The binder covers two helices of 3-oxoacyl-[acyl-carrier-protein] reductase FabG from Enterobacteriaceae, along with neighboring strands and loops. It is an antibody Fv, with a heavy chain (HC) and a light chain (LC).

Target: MTERIALVTGGSRGLGKNAALKLADKGVGILLTWNSSQQEALDVVREIEQKGMKAAALQLNVGDVTHFDAFARQVEEKLHEVWQRSSFDYLLNNAGVGLYAPLC

Starting design: VH: QVQLVESGGGVVQPGRSLRLSCAASGFTFSKYAMHWVRQAPGKGLEWVAIIYRSGRFKYYADSVKGRFTISRDNSKNTLHLQMNSLRAEDTAIYYCARPLHETGVPQFYNGLGVWGQGTTVTVSS VL: QSVLTQPPSVSEAPRQRVTISCSGSSSNIGNLLVNWYQQFPGKAPKLLIYYNNDRPSGVSDRFSGSKSGTSASLAISGLQSEDEAYYYCAADDSSLNELVFGGGTKLTVL

Backbone model:
Amino acid sequence: MTERIALVTGGSRGLGKNAALKLADKGVGILLTWNSSQQEALDVVREIEQKGMKAAALQLNVGDVTHFDAFARQVEEKLHEVWQRSSFDYLLNNAGVGLYAPLC
Amino acid sequence: QVQLVESGGGVVQPGRSLRLSCAASGFTFSKYAMHWVRQAPGKGLEWVAIIYRSGRFKYYADSVKGRFTISRDNSKNTLHLQMNSLRAEDTAIYYCARPLHETGVPQFYNGLGVWGQGTTVTVSS
Amino acid sequence: QSVLTQPPSVSEAPRQRVTISCSGSSSNIGNLLVNWYQQFPGKAPKLLIYYNNDRPSGVSDRFSGSKSGTSASLAISGLQSEDEAYYYCAADDSSLNELVFGGGTKLTVL
């Protein structure tokens, strides 16, 4: 029984946060992104962990496309370190466009 | 009892090498990222390096990049710092340190809660 | 010098309150979390505050942290002689990809 993993961009607040929490209620592990407040992001991670699911957070500035290769490597790092996996199952690209192709 | 014990310090000439070790006990070593932090005589704390719990990801301060290598052996509960091309400015007490709590993300937000007592490295002619 | 700037020293009378400031930037204190360490002469540092204002088990509630913008503060109330030590702020820095410490503040209890 392998935990499913969702990458949720913009998951530290608003609609992205609500979607991340809803997926976690359904037994999905969450990798979420944040831009300006690590505390907000890690508060969401703690809330998901209280539901019994694994979670992690990464910084992503969707307005700066020059960092997407570094972001992809950081996603790989979190998947390996938290889930011992090389891929995720779902992408909820709440924060923007252009992210989908580099991660697939 | 959670404990970190550093060893391998000494007096060496510039350009030489030293290897530091840190023995961990009282906790599940393989669940934690580990750090090296140093303090020059009469100076403040300076972060040196981190290694994540699997050993796969490592980061270094710019001042030691290319000269120092952090490594770990999870089967022996040991952390290492290989220090090559030593310079006078590397003179310091070297501490190994562990994050306060195990979480799904090993660095940053829960601080360095466990420290060893340090091992002294002196680089002088 | 230090990425995070602290005053070199502060002093205050017993039972009073003192604050120790730590000034940084958006790449560290502004967007990331602040920790504080206490260090007595000849001893290893001790984690005092993490996650901006959480205290590890065994740390007195006389110690508190706060931050606003790109600055953080450690407050110590009810000063005691045993609080005399060096205090360091710390944060990750996303521009440097390093953990950075302030230069340290020596607290003297008068």

Every structure and binding verdict here comes from computation, not experiment. Numbering is sequential along each chain, and residues without an HC or LC label belong to the target.

At the outset, CDR-H2 sits on the helix carrying Glu76, Glu77, His80 and Glu81, while the light chain covers Trp34 through Arg46. Each design is compared with the baseline, the best so far.

## Design 1

What happens with HC Arg56→Ser + HC Gly104→Lys?

Result: Predicted affinity is far lower. In the baseline, HC Arg56 forms a salt bridge with Glu76 and hydrogen-bonds to His80, while HC Gly104 in CDR-H3 grazes the target. Lysine may not fit where glycine does, but the variant has no reliable pose to check.

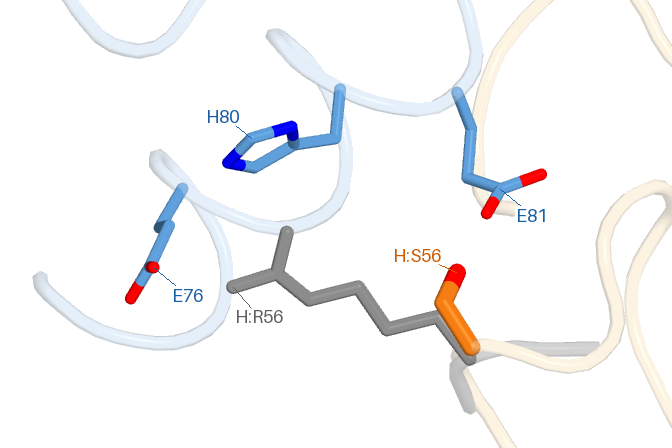
HC Arg56→Ser laid onto the earlier pose near Glu76, His80 and Glu81, with the old side chain gray, the new one orange and target residues blue. Only one of the repeated predictions is pictured each time, with dashes for its possible hydrogen bonds; the discussion ignores those that don't recur across predictions.

## Design 2

How does HC Ser54→His + LC Asn31→Glu fare?

Result: By the model, it is much less likely to bind. HC Ser54 hydrogen-bonds to Glu81, and LC Asn31 in CDR-L1 rests on Ser36 and pairs backbones with Gln38. Larger side chains could crowd either spot, though no dependable pose emerges.

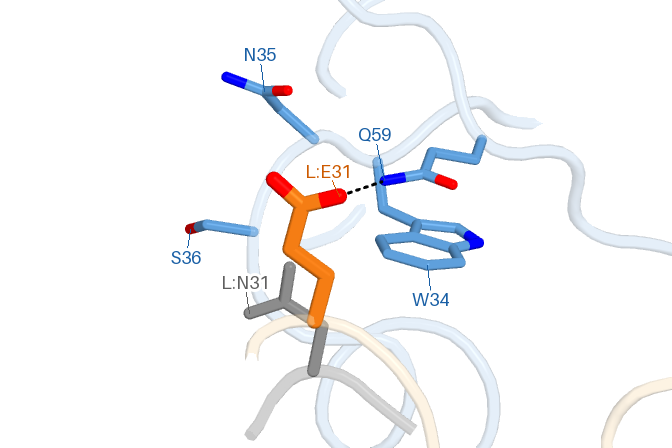
LC Asn31→Glu beside Trp34, Asn35, Ser36 and Gln59.

## Design 3

What about HC Pro106→Ser + LC Asp54→Glu?

Result: The pair is expected to enhance affinity and becomes the baseline. LC Glu54 in CDR-L2 keeps aspartate's salt bridge to Arg46, with a longer reach. Neither proline nor serine at HC 106 touches the target steadily. HC Ser54's backbone bond to Glu81 and HC Tyr109's packing on Leu42 disappear, so the contacts leave the gain unexplained.

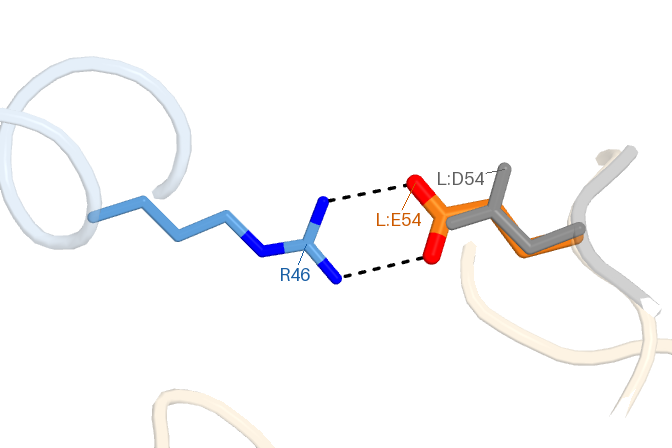
LC Asp54→Glu next to Arg46.

## Design 4

What does HC Phe57→Tyr + LC Leu32→Phe do?

Result: This design is predicted to bind more tightly, and both changes carry forward. HC Tyr57 lies against Glu77 and His80, as phenylalanine did. LC Phe32 keeps leucine's contacts with Trp34 and Gln38 and adds Gln59, plausibly because a ring covers more surface. HC Ser54 regains its backbone bond, and HC Ser106 now hydrogen-bonds to Gln38.

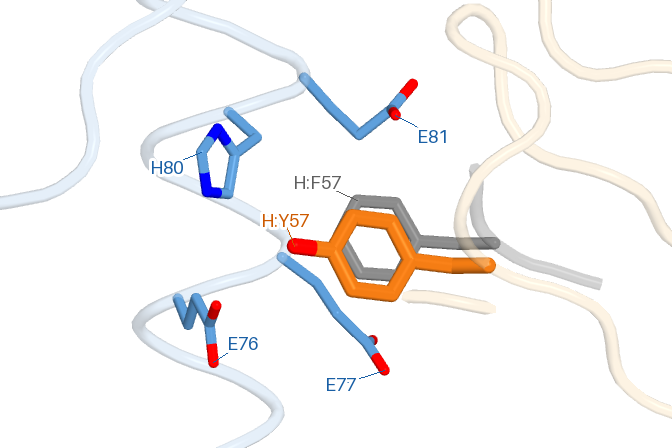
HC Phe57→Tyr among Glu76, Glu77, His80 and Glu81.

## Design 5

Where does LC Tyr50→Phe + LC Tyr51→Leu lead?

Result: It is inferior by the score. LC Tyr51 spans Leu42 and Arg46, whereas leucine reaches only Leu42. Framework residue LC 50 also loses its faint touch on Arg46. CDR-H3 picks up some packing, but uncovering the arginine and losing the hydrogen bonds gained in design 4 may outweigh it.

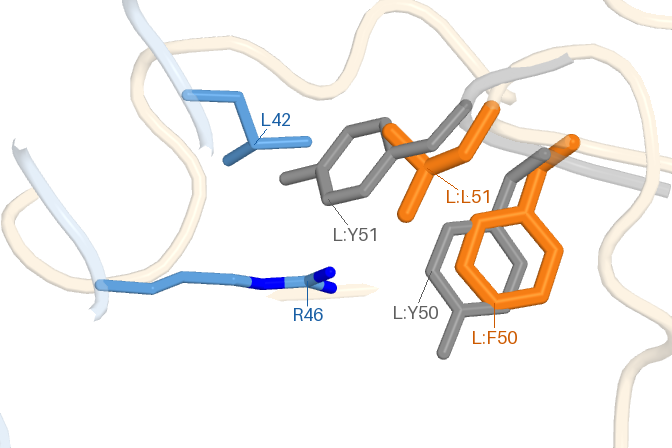
LC Tyr50→Phe + LC Tyr51→Leu near Leu42 and Arg46.

## Design 6

What follows from HC Tyr59→Ala + LC Leu33→Asp?

Result: Predicted affinity drops steeply, and the model cannot place the binder with confidence. Alanine lacks the ring and hydroxyl with which HC Tyr59 holds Glu77. Aspartate brings charge to where LC Leu33 nestles against Gln38, Gln39 and hydrophobic Leu42. Either could be costly.

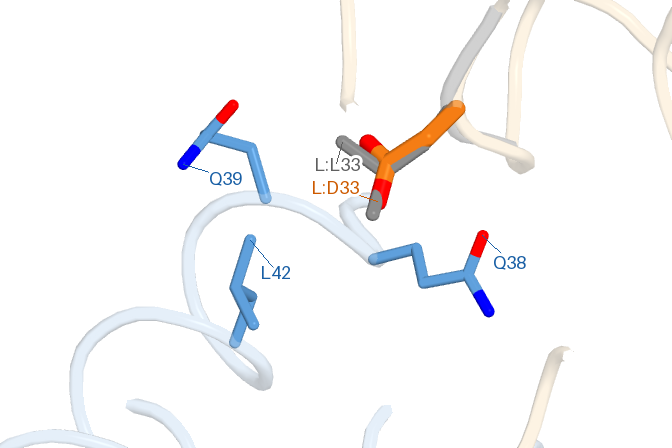
LC Leu33→Asp laid onto the earlier pose by Gln38, Gln39 and Leu42.

## Design 7

How does HC Tyr57→Phe + LC Asn52→Lys compare?

Result: Predicted affinity is about the same, so the baseline stays. HC Phe57 still covers Glu77 and His80 and adds Glu76, suggesting the hydroxyl is optional. LC Lys52 trades asparagine's hydrogen bond to Gln39 for packing there and a salt bridge to Asp43. Gains and losses elsewhere may cancel.

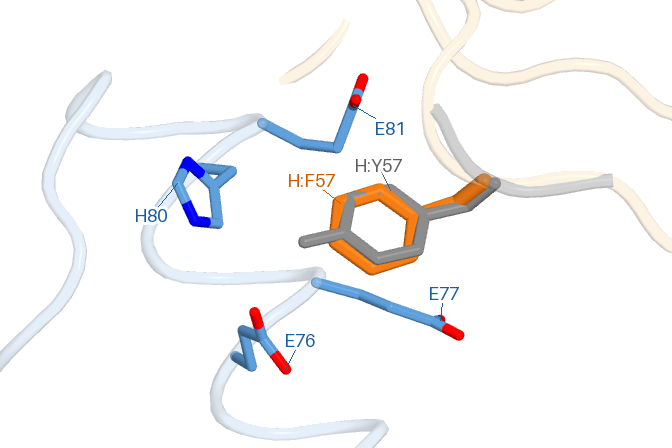
HC Tyr57→Phe beside Glu76, Glu77, His80 and Glu81.

## Design 8

What comes of LC Asn31→Asp + LC Leu33→Phe?

Result: The model expects far weaker binding. LC Asp31 keeps Trp34 and gains a hydrogen bond to Gln59, but gives up Ser36 and the backbone pairing with Gln38. LC Phe33 touches the same residues as leucine. LC Asn52 and HC Ser106 also lose hydrogen bonds, hinting at a disturbed fit around Gln38 and Gln39.

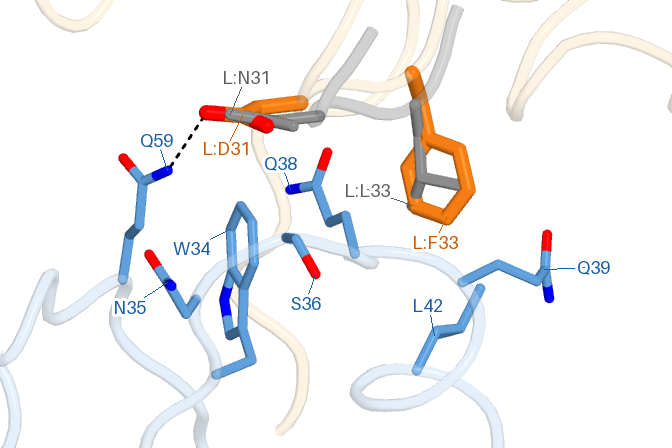
LC Asn31→Asp + LC Leu33→Phe along Trp34, Asn35, Ser36, Gln38, Gln39, Leu42 and Gln59.

## Design 9

And HC Tyr57→Ser + LC Leu33→Phe?

Result: The combination is far inferior by the score. HC Ser57 hydrogen-bonds to Glu77 but no longer reaches His80, and HC Ser54 loses its bonds to Glu81. LC Phe33 again keeps leucine's contacts. Its presence in two large drops makes it suspect, though it is never tested alone.

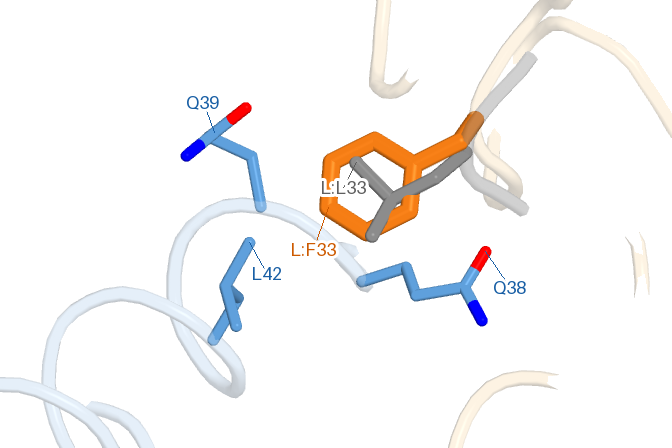
LC Leu33→Phe against Gln38, Gln39 and Leu42.

## Design 10

What is the effect of HC Tyr57→Arg + LC Asn31→Phe?

Result: Binding becomes much less likely, by the model, and no trustworthy pose remains. Arginine might seem suited to an acidic helix, but it replaces the ring lying on Glu77 and His80. Phenylalanine may be too bulky for LC Asn31's place beside Trp34 and Ser36.

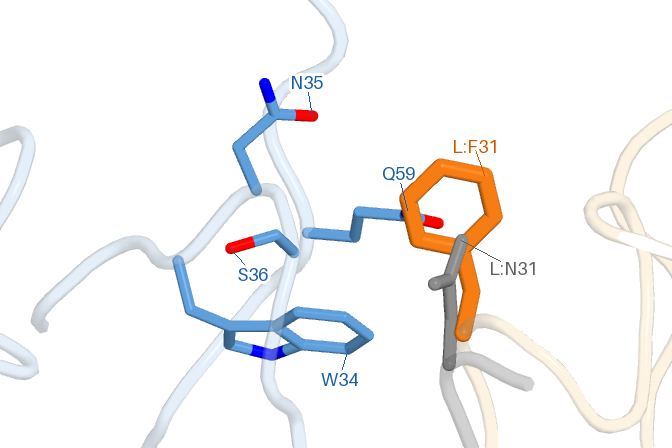
LC Asn31→Phe near Trp34, Asn35, Ser36 and Gln59.

## Design 11

What happens with HC Arg56→Lys + LC Asn52→Arg?

Result: The score is essentially unchanged, and the baseline stands. HC Lys56 loses arginine's hold on His80 and only brushes Glu76. LC Arg52 swaps the Gln39 hydrogen bond for packing and an Asp43 salt bridge, as lysine did. The pose shifts, and again the new bridge comes with no net gain.

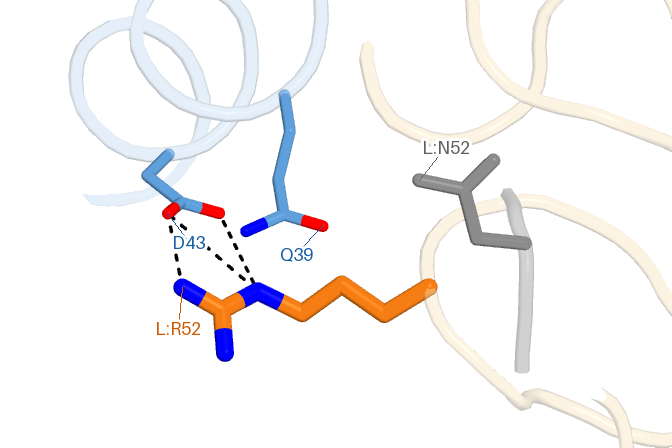
LC Asn52→Arg with Gln39 and Asp43.

## Design 12

How does HC Tyr52→Leu + HC Arg56→Ala fare?

Result: Predicted affinity is higher, making this the new baseline. HC Leu52 packs against both Glu77 and Glu81, where tyrosine met only Glu81. HC Ala56 gives up the His80 hydrogen bond and hardly contacts the target. Smaller side chains may let CDR-H2 settle better. The arginine looks dispensable, which casts suspicion on HC Gly104→Lys in design 1.

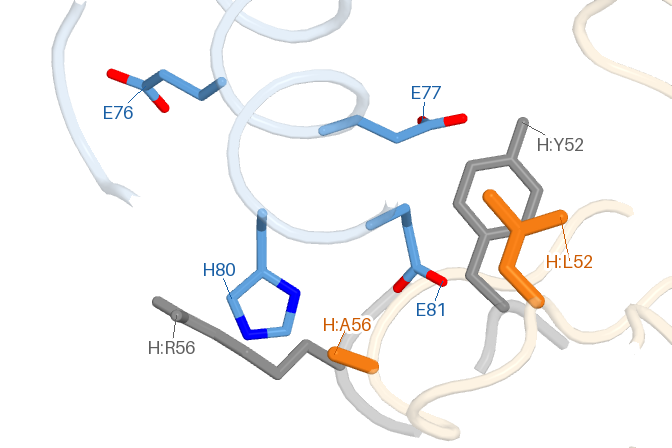
HC Tyr52→Leu + HC Arg56→Ala facing Glu76, Glu77, His80 and Glu81.

## Design 13

What does HC Ala56→Phe + LC Glu54→Tyr do?

Result: It is expected to reduce affinity. HC Phe56 only skims His80, just as alanine does. Neutral LC Tyr54 replaces the Arg46 salt bridge with a glancing contact. That loss is the likelier cause, despite new hydrogen bonds from LC Tyr51 to Asp43.

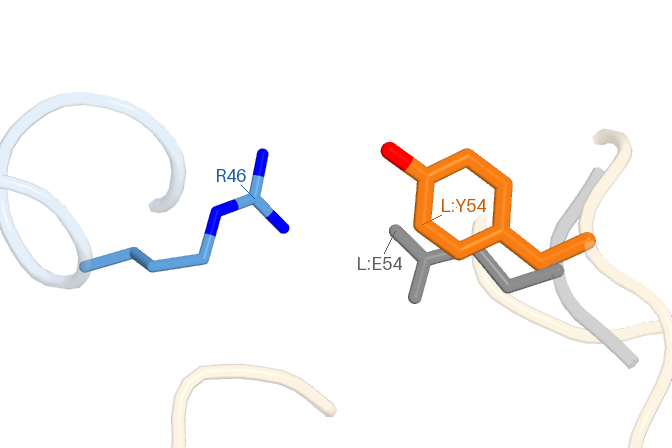
LC Glu54→Tyr beside Arg46.

## Design 14

What about HC Tyr57→Lys + HC Thr103→Phe?

Result: This pair is predicted to bind far more weakly. HC Tyr57 covers Glu77, His80 and Glu81, while lysine keeps only Glu77 and forms no salt bridge. HC Phe103 packs on Glu81 in place of threonine's light contacts with Val45 and Glu49. Broad coverage may matter more than opposite charge at HC 57.

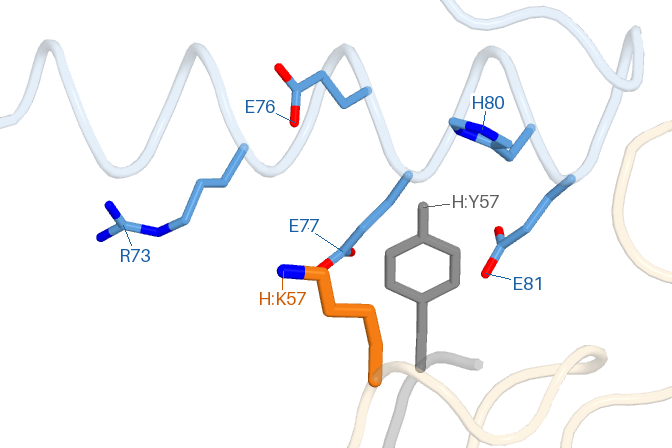
HC Tyr57→Lys among Arg73, Glu76, Glu77, His80 and Glu81.

## Design 15

Where does HC Arg53→Asn + HC Tyr57→Ile lead?

Result: Predicted affinity is much lower. HC Asn53 still touches Glu81 but loses arginine's hydrogen bonds to it. HC Ile57 contacts only Glu77, and HC Tyr59 stops packing there. Both changes appear to loosen the grip on this helix.

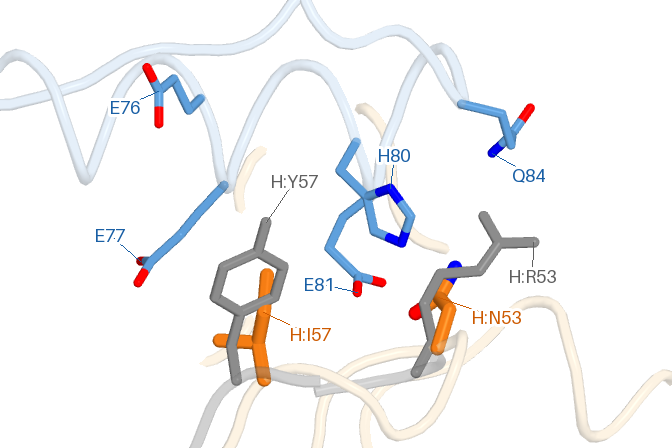
HC Arg53→Asn + HC Tyr57→Ile near Glu76, Glu77, His80, Glu81 and Gln84.

## What this target wants

Design 12 is the best overall, far superior to the start by the score, with a confidently modelled interface. It carries HC Tyr52→Leu + HC Arg56→Ala + HC Phe57→Tyr + HC Pro106→Ser + LC Leu32→Phe + LC Asp54→Glu.

Final design: VH: QVQLVESGGGVVQPGRSLRLSCAASGFTFSKYAMHWVRQAPGKGLEWVAIILRSGAYKYYADSVKGRFTISRDNSKNTLHLQMNSLRAEDTAIYYCARPLHETGVSQFYNGLGVWGQGTTVTVSS VL: QSVLTQPPSVSEAPRQRVTISCSGSSSNIGNFLVNWYQQFPGKAPKLLIYYNNERPSGVSDRFSGSKSGTSASLAISGLQSEDEAYYYCAADDSSLNELVFGGGTKLTVL

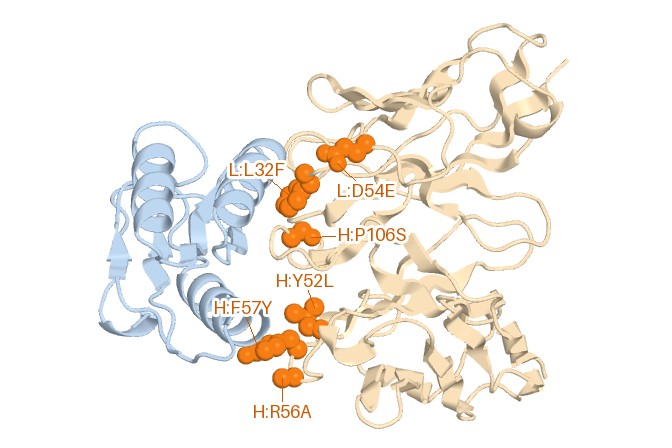
The whole final complex, with the target pale blue, the binder pale orange and changed side chains as orange spheres.

Because changes come in pairs, single-position preferences are inferences. On the helix bearing Glu77, His80 and Glu81, the predictions favor an aromatic ring at HC 57, leucine at HC 52, and hydrogen bonds from HC Arg53, HC Ser54 and HC Tyr59. Alanine suffices at HC 56. In CDR-H3, HC Gly104 pairs backbones with Ala57, and HC Val105 packs against Gln38, Leu42 and Val45.

In the light chain, they favor LC Asn31 pairing with Gln38, phenylalanine at LC 32 over Trp34 and Gln59, and leucine at LC 33 against Leu42. Arg46 appears best served by LC Tyr51 and an acidic side chain at LC 54. Positive charge at LC 52 is tolerated without clear benefit.

The predictions argue against nonaromatic residues at HC 57, replacing LC Asn31 or LC Leu33, lysine at HC 104, and leaving Arg46 without its partners.